Client: The target is Large ribosomal subunit protein bL12 C-terminal domain-containing protein, from Streptomycetaceae.

Target sequence: MLFSAIERKVDRVERRIRLMERRQELILRHLGIEEVDAPDLREINELVRQGKKIQAIKAYRELTGAGLKEAKEAVERLPGNV

Starting minibinder: SFENMSPSEKVSVLVDDILDYMANGGSIDVLKEIVKGLQRLIDFTSSLPPSEETRGVVQELKDLKDYIEEYIAENQ

Backbone model:
């Protein structure tokens, strides 16, 4: 309630981004290609080994609930990431 | 659902969506526009009465903006 104006502005930015991605996401769902499961630490380590740093950060946040800075720092400490 | 999320939870979803965009070949020009939008959101949220939640939202938005700017610098 106190943050309703913040919510509207966040919603506006989110909507712009989602519109850019929504057509692609809907196509993938119609084709049944994209399945989403909760990641684990093994999956995160594999993403780092593949050089998929952004995906590893996202997966770390999903697993741990960490903020972006914490997740970035944690992923950067994993082996093979410089 | 998204409508029932707190501001902090909504910001977390926003972070994830921007990370997805960047991971999938996000346009640098679009990211520059997102940075501008984030700055406006930071300025607005910083103008609200201070609280623990407001400070957390502002900090997460700043961290997101910083990350995107770093990405732009590395990829333009």
């Amino acid at each position: 309630m106190l943050f309703s104006a913040i919510e509207r502005k966040v919603d506006r930015v989110e909507r712009r981004i989602r519109l850019m991605e929504r057509r692609q996401e809907l196509i993938l769902r119609h084709l049944g290609i994209e399945e989403v499961d909760a990641p684990d630490l093994r999956e995160i380590n594999e993403l780092v080994r593949q050089g998929k740093k952004i995906q590893a950060i996202k997966a770390y946040r999903e697993l741990t609930g960490a903020g972006l800075k914490e997740a970035k720092e944690a992923v950067e400490r994993l082996p093979g990431n410089v | 659902s998204f409508e029932n999320m707190s501001p902090s939870e909504k910001v977390s979803v926003l972070v994830d969506d921007i990370l997805d965009y960047m991971a999938n070949g996000g346009s640098i020009d679009v990211l520059k526009e997102i940075v501008k939008g984030l700055q406006r959101l930071i300025d607005f949220t910083s103008s609200l009465p201070p609280s623990e939640e407001t400070r957390g939202v502002v900090q997460e938005l700043k961290d997101l903006k910083d990350y995107i700017e770093e990405y732009i610098a590395e990829n333009q």

Consultant: All structures and binding effects here are computed predictions, not experimental measurements.

Client: What do A23R, I34Y and E53H do to the binder?

Consultant: Predicted affinity is lower. Binder Ala23 sits against target Ile54 and Gln55, where arginine may be too bulky. The variant has no reliable placement, though, and no single substitution can be blamed.

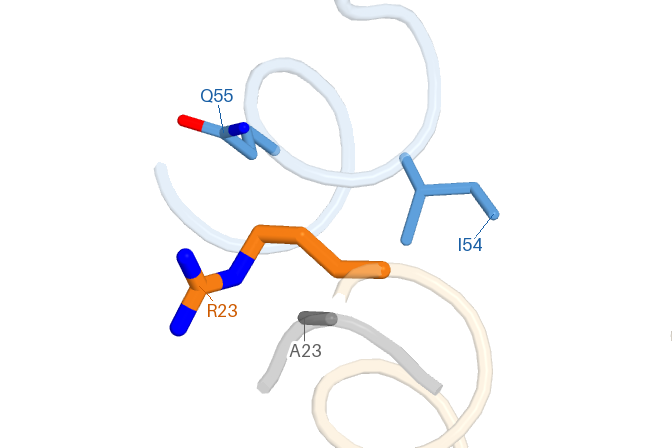
A23R beside target Ile54 and Gln55, with the old side chain gray, the new one orange and target residues blue. Here and below, any dashes link polar atoms that lie close in one sampled model; the description keeps to bonds found in a majority of the models.

Client: And L19I alone?

Consultant: A predicted loss. Binder Leu19 nestles among target Ile54, Lys58 and Leu68, and with isoleucine the binding mode becomes uncertain. Both are hydrophobic, so shape probably matters: isoleucine branches closer to the backbone.

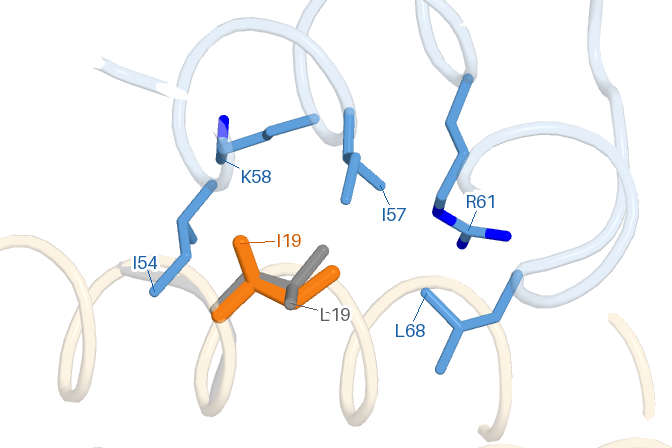
L19I among target Ile54, Lys58 and Leu68.

Client: What about L41Y?

Consultant: A large predicted gain, making this the working design. Binder Leu41 touches target Lys9, whereas the tyrosine has no steady partner. The binder repositions, its Met22 meeting target Ile54 and its Pro7 leaving target Phe3, so the benefit may be indirect.

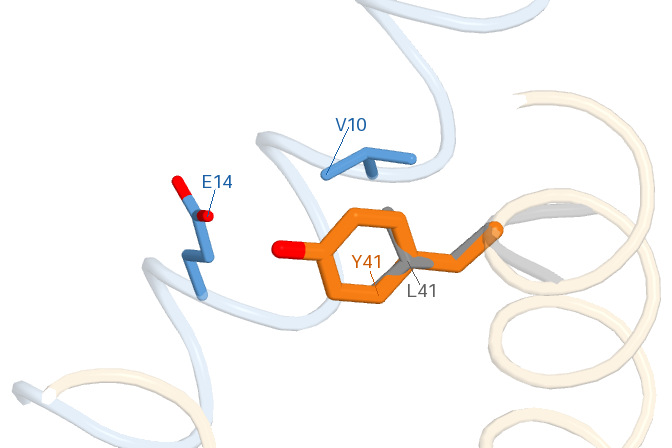
L41Y with target Val10 and Glu14.

Client: How do I18R, A23R, E33Q and Y71F fare?

Consultant: Predicted affinity is much lower, with no convincing complex. Binder Ala23 and Tyr71 both touch target Ile54 beforehand, while binder Ile18 and Glu33 lack steady contacts. Disturbed packing around that isoleucine is one possible cause.

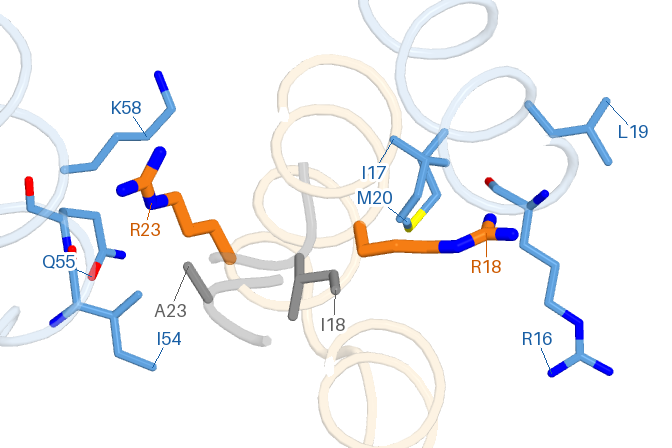
I18R and A23R with target Ile17, Met20, Ile54 and Gln55.

Client: What comes of D17N, Y67F and Y71H?

Consultant: Predicted affinity is higher, and all three are kept. In a shifted pose, binder Phe67 retains tyrosine's contacts with target Ile57, Leu68 and Lys72 and adds Ile54, which binder residue 71 now only grazes. Binder residue 17 still has no steady partner. Shedding the hydroxyl at 67 may suit this largely nonpolar patch, but the step doesn't isolate that.

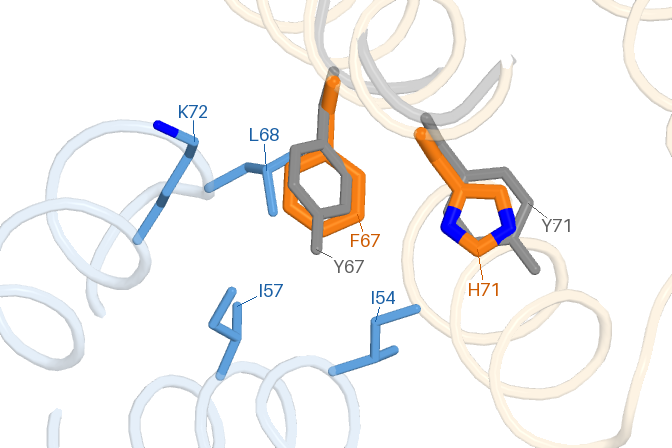
Y67F and Y71H with target Ile54, Ile57, Leu68 and Lys72.

Client: And L64F?

Consultant: A large predicted loss. Either side chain reaches target Leu68 from the third helix, but with phenylalanine the binder moves. That target leucine loses its packing with binder Val15 and its backbone hydrogen bond with binder Glu60, suggesting the ring displaces its neighbours.

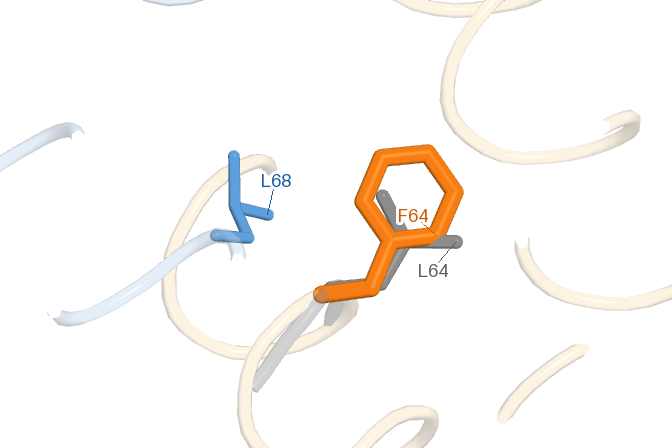
L64F beside target Leu68.

Client: What does L19E do?

Consultant: Predicted affinity is far lower, and no dependable pose emerges. Glutamate would put a charge where leucine meets target Ile54 and Leu68. Burying it probably costs more than nearby target Lys58 can repay.

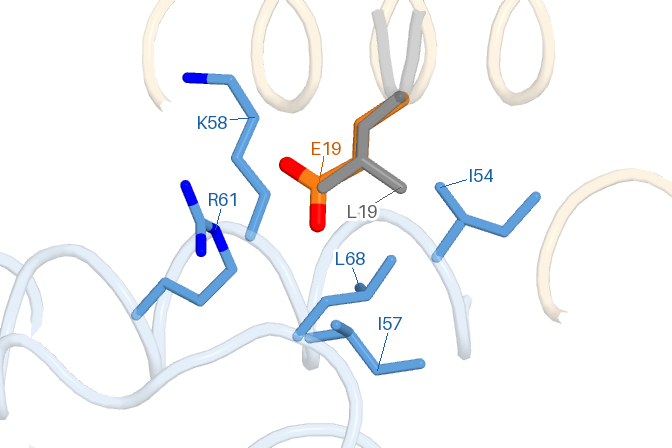
L19E among target Ile54, Lys58 and Leu68.

Client: What about E9R, I18V, D20H and A23G?

Consultant: A predicted gain, so all four join the working design. Binder His20 still rests on target Lys58, without aspartate's salt bridge. Binder Gly23 trades alanine's packing on target Ile54 and Gln55 for a backbone hydrogen bond to Gln55, perhaps because the first helix can approach more closely. Binder positions 9 and 18 make no steady contact either way, and individual contributions remain unresolved.

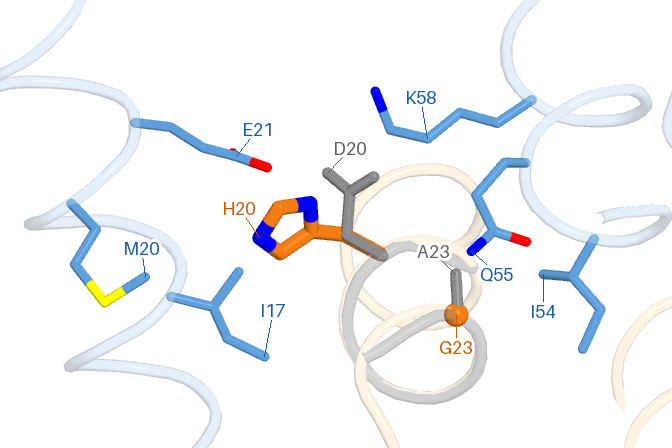
D20H and A23G with target Ile54, Gln55 and Lys58.

Client: And G23H?

Consultant: Much lower predicted affinity. Histidine touches target Ile54 and hydrogen bonds to Gln55, and new contacts form elsewhere, but the pose moves and glycine's backbone bond disappears. Close approach may matter more here than added contacts.

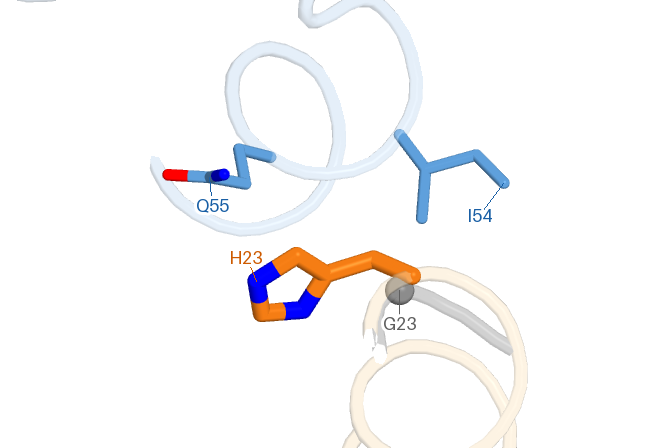
G23H beside target Ile54 and Gln55.

Client: How does the step with S12A, D16S, L19T and E70A go?

Consultant: It brings a large predicted loss, leaving the placement uncertain. The side chains of binder Ser12 and Asp16, which hold target Arg61, are replaced, as is binder Glu70, which pairs with target Lys72. Binder Leu19 also becomes smaller and more polar. Any of these could contribute.

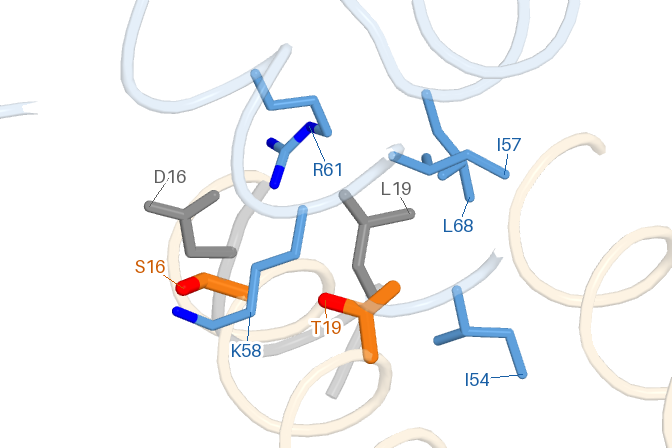
L19T and D16S with target Ile54, Lys58, Arg61 and Leu68.

Client: What about D16Y, G23F, K36Y and E70Q?

Consultant: Predicted affinity is far lower, without a trustworthy pose. Neutral residues at binder positions 16 and 70 cannot keep the salt bridges to target Arg61 and Lys72, and phenylalanine may crowd target Gln55. Binder Lys36, which lies against target Phe3, changes too.

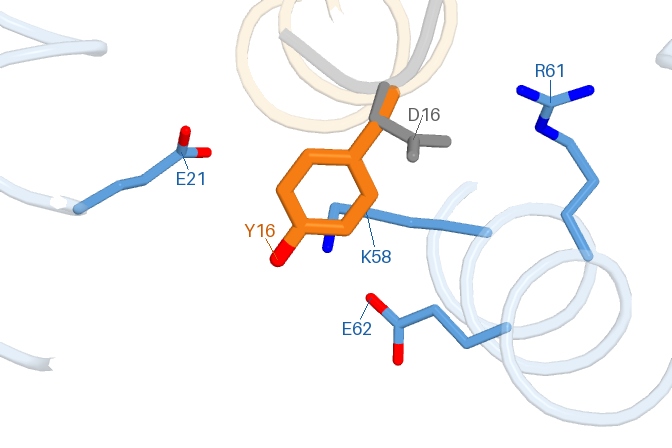
D16Y with target Lys58, Arg61 and Glu62.

Client: And D16Q, L19D and E33W?

Consultant: A large predicted loss, with no settled binding mode. Glutamine removes the charge facing target Arg61, aspartate brings one to the hydrophobic site by target Ile54 and Leu68, and tryptophan adds bulk where binder Glu33 meets target Ile6. The outcome echoes L19E without singling out a cause.

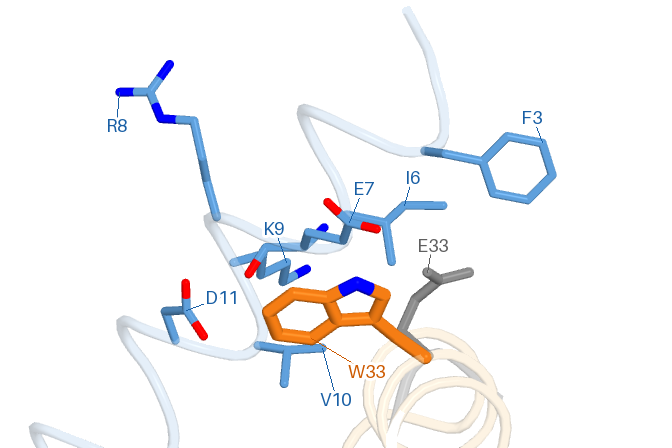
E33W with target Phe3, Ile6 and Val10.

Client: What does V15I do?

Consultant: Predicted affinity is about unchanged, and valine stays. Isoleucine keeps the packing against target Arg61 and Leu68, although binder Glu60 loses its polar bonds to both. The extra carbon seems tolerated.

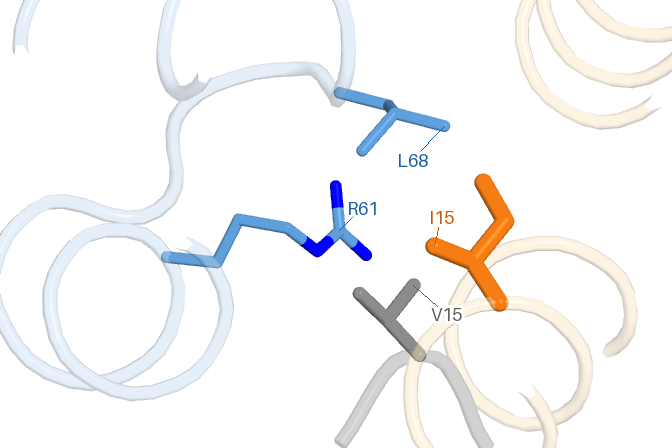
V15I beside target Arg61 and Leu68.

Client: And V15F, F67Y and E70D?

Consultant: Much lower predicted affinity, and the binder cannot be placed reliably. A ring may overfill valine's space beside target Arg61 and Leu68. Tyrosine also returns a hydroxyl to the nonpolar patch, and aspartate shortens the reach toward target Lys72.

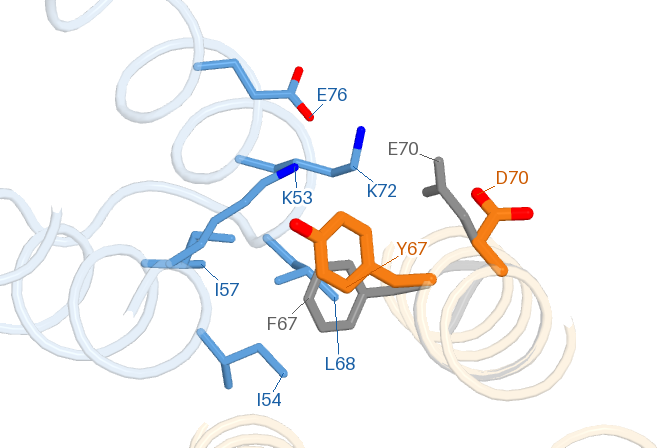
F67Y and E70D with target Ile54, Ile57, Leu68 and Lys72.

Client: How about V13A, V18T and G23A?

Consultant: A predicted loss. Binder positions 13 and 18 lack steady contacts before and after. Alanine at 23 leans on target Ile54 and Gln55 in place of glycine's backbone bond. Binder Ser12 also loses its backbone bond to target Arg61, and binder Glu70 nears target Glu76, possibly adding repulsion.

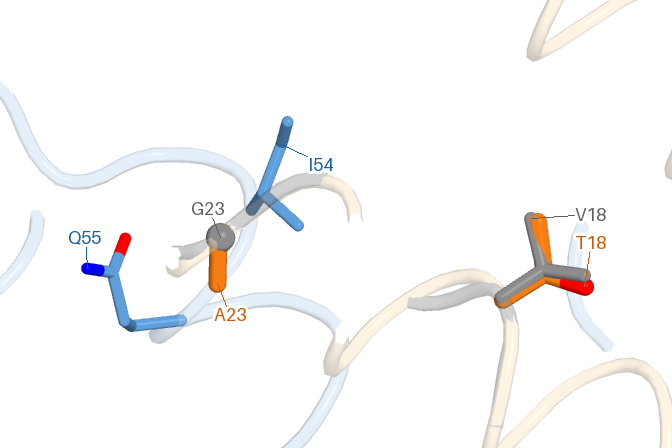
G23A and V18T with target Ile54 and Gln55.

Client: What follows from V15I, G23A, D63N and F67L?

Consultant: Lower predicted affinity. Binder Asn63 still touches target Lys69, binder Leu67 keeps phenylalanine's partners, and alanine here preserves the backbone bond to target Gln55. However, target Arg61 loses its packing with binder residue 15, backbone bond with binder Ser12 and salt bridge with binder Glu60. That may outweigh binder His20's new contacts with target Ile17 and Glu21.

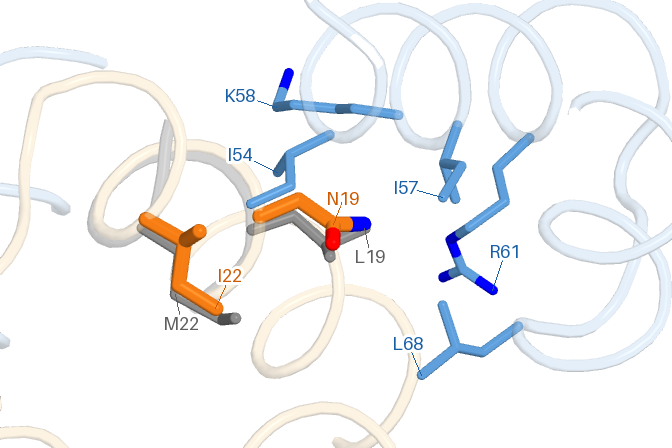
L19N and M22I with target Ile54, Lys58 and Leu68.



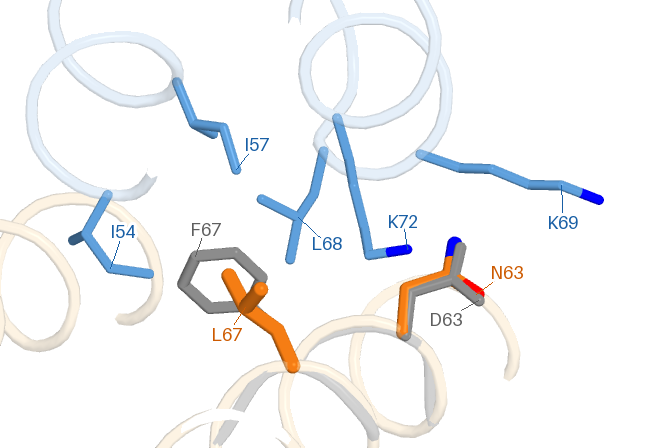
F67L and D63N with target Ile54, Leu68, Lys69 and Lys72.

Client: What about L19N, M22I and K36S, the step just before that one, made on the same working design?

Consultant: A large predicted loss, with no clear pose. Binder Leu19 and Met22 both cover target Ile54, and binder Lys36 meets target Phe3. Polar asparagine plausibly suits leucine's site poorly, though its effect isn't isolated.

Client: And V15A, K36R and R40F?

Consultant: Predicted affinity is far lower. Alanine gives up target Leu68 and only brushes Arg61, while binder Glu60 loses its bonds to both. Binder residue 36 leaves target Phe3, and binder residue 40 still has no steady partner. Underfilling valine's site is a plausible contributor.

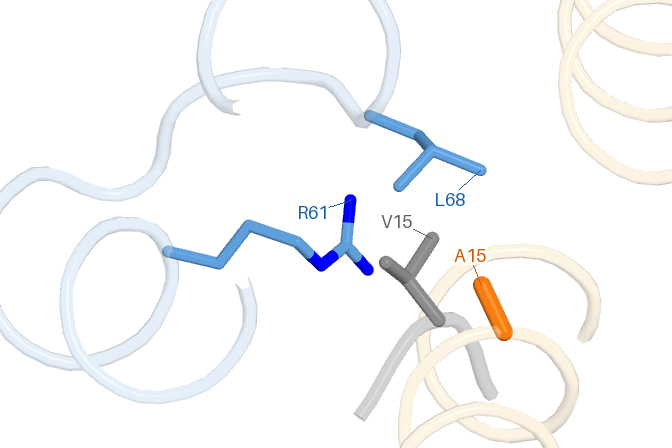
V15A beside target Arg61 and Leu68.

Client: Which design is best overall?

Consultant: The one carrying E9R, D17N, I18V, D20H, A23G, L41Y, Y67F and Y71H. Its predicted affinity is far higher than the start's, and its interface is confidently modelled.

Final sequence: SFENMSPSRKVSVLVDNVLHYMGNGGSIDVLKEIVKGLQRYIDFTSSLPPSEETRGVVQELKDLKDFIEEHIAENQ

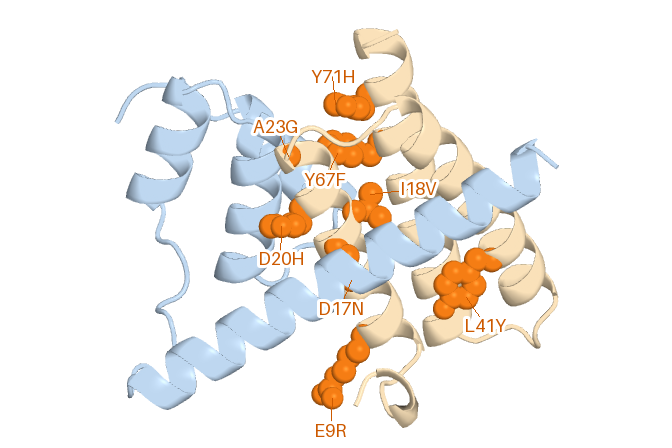
The final complex, with the target pale blue, the binder pale orange and side chains that differ from the start as orange spheres.

Client: What does this target want from a binder?

Consultant: The predictions favor closely fitted hydrophobic side chains over target Ile54, Ile57 and Leu68: binder Leu19, Met22, Leu64 and Phe67, with valine or isoleucine at 15. Around them, binder Ser12, Asp16 and Glu60 hold target Arg61, and binder Glu70 pairs with target Lys72. They also favor binder Gly23 beside target Gln55, and binder Tyr41, despite its lack of steady contact. They disfavor replacing binder Leu19, adding bulk at 23 or 64 and, judging from combined substitutions, greatly resizing residue 15 or removing the acidic partners of target Arg61 and Lys72.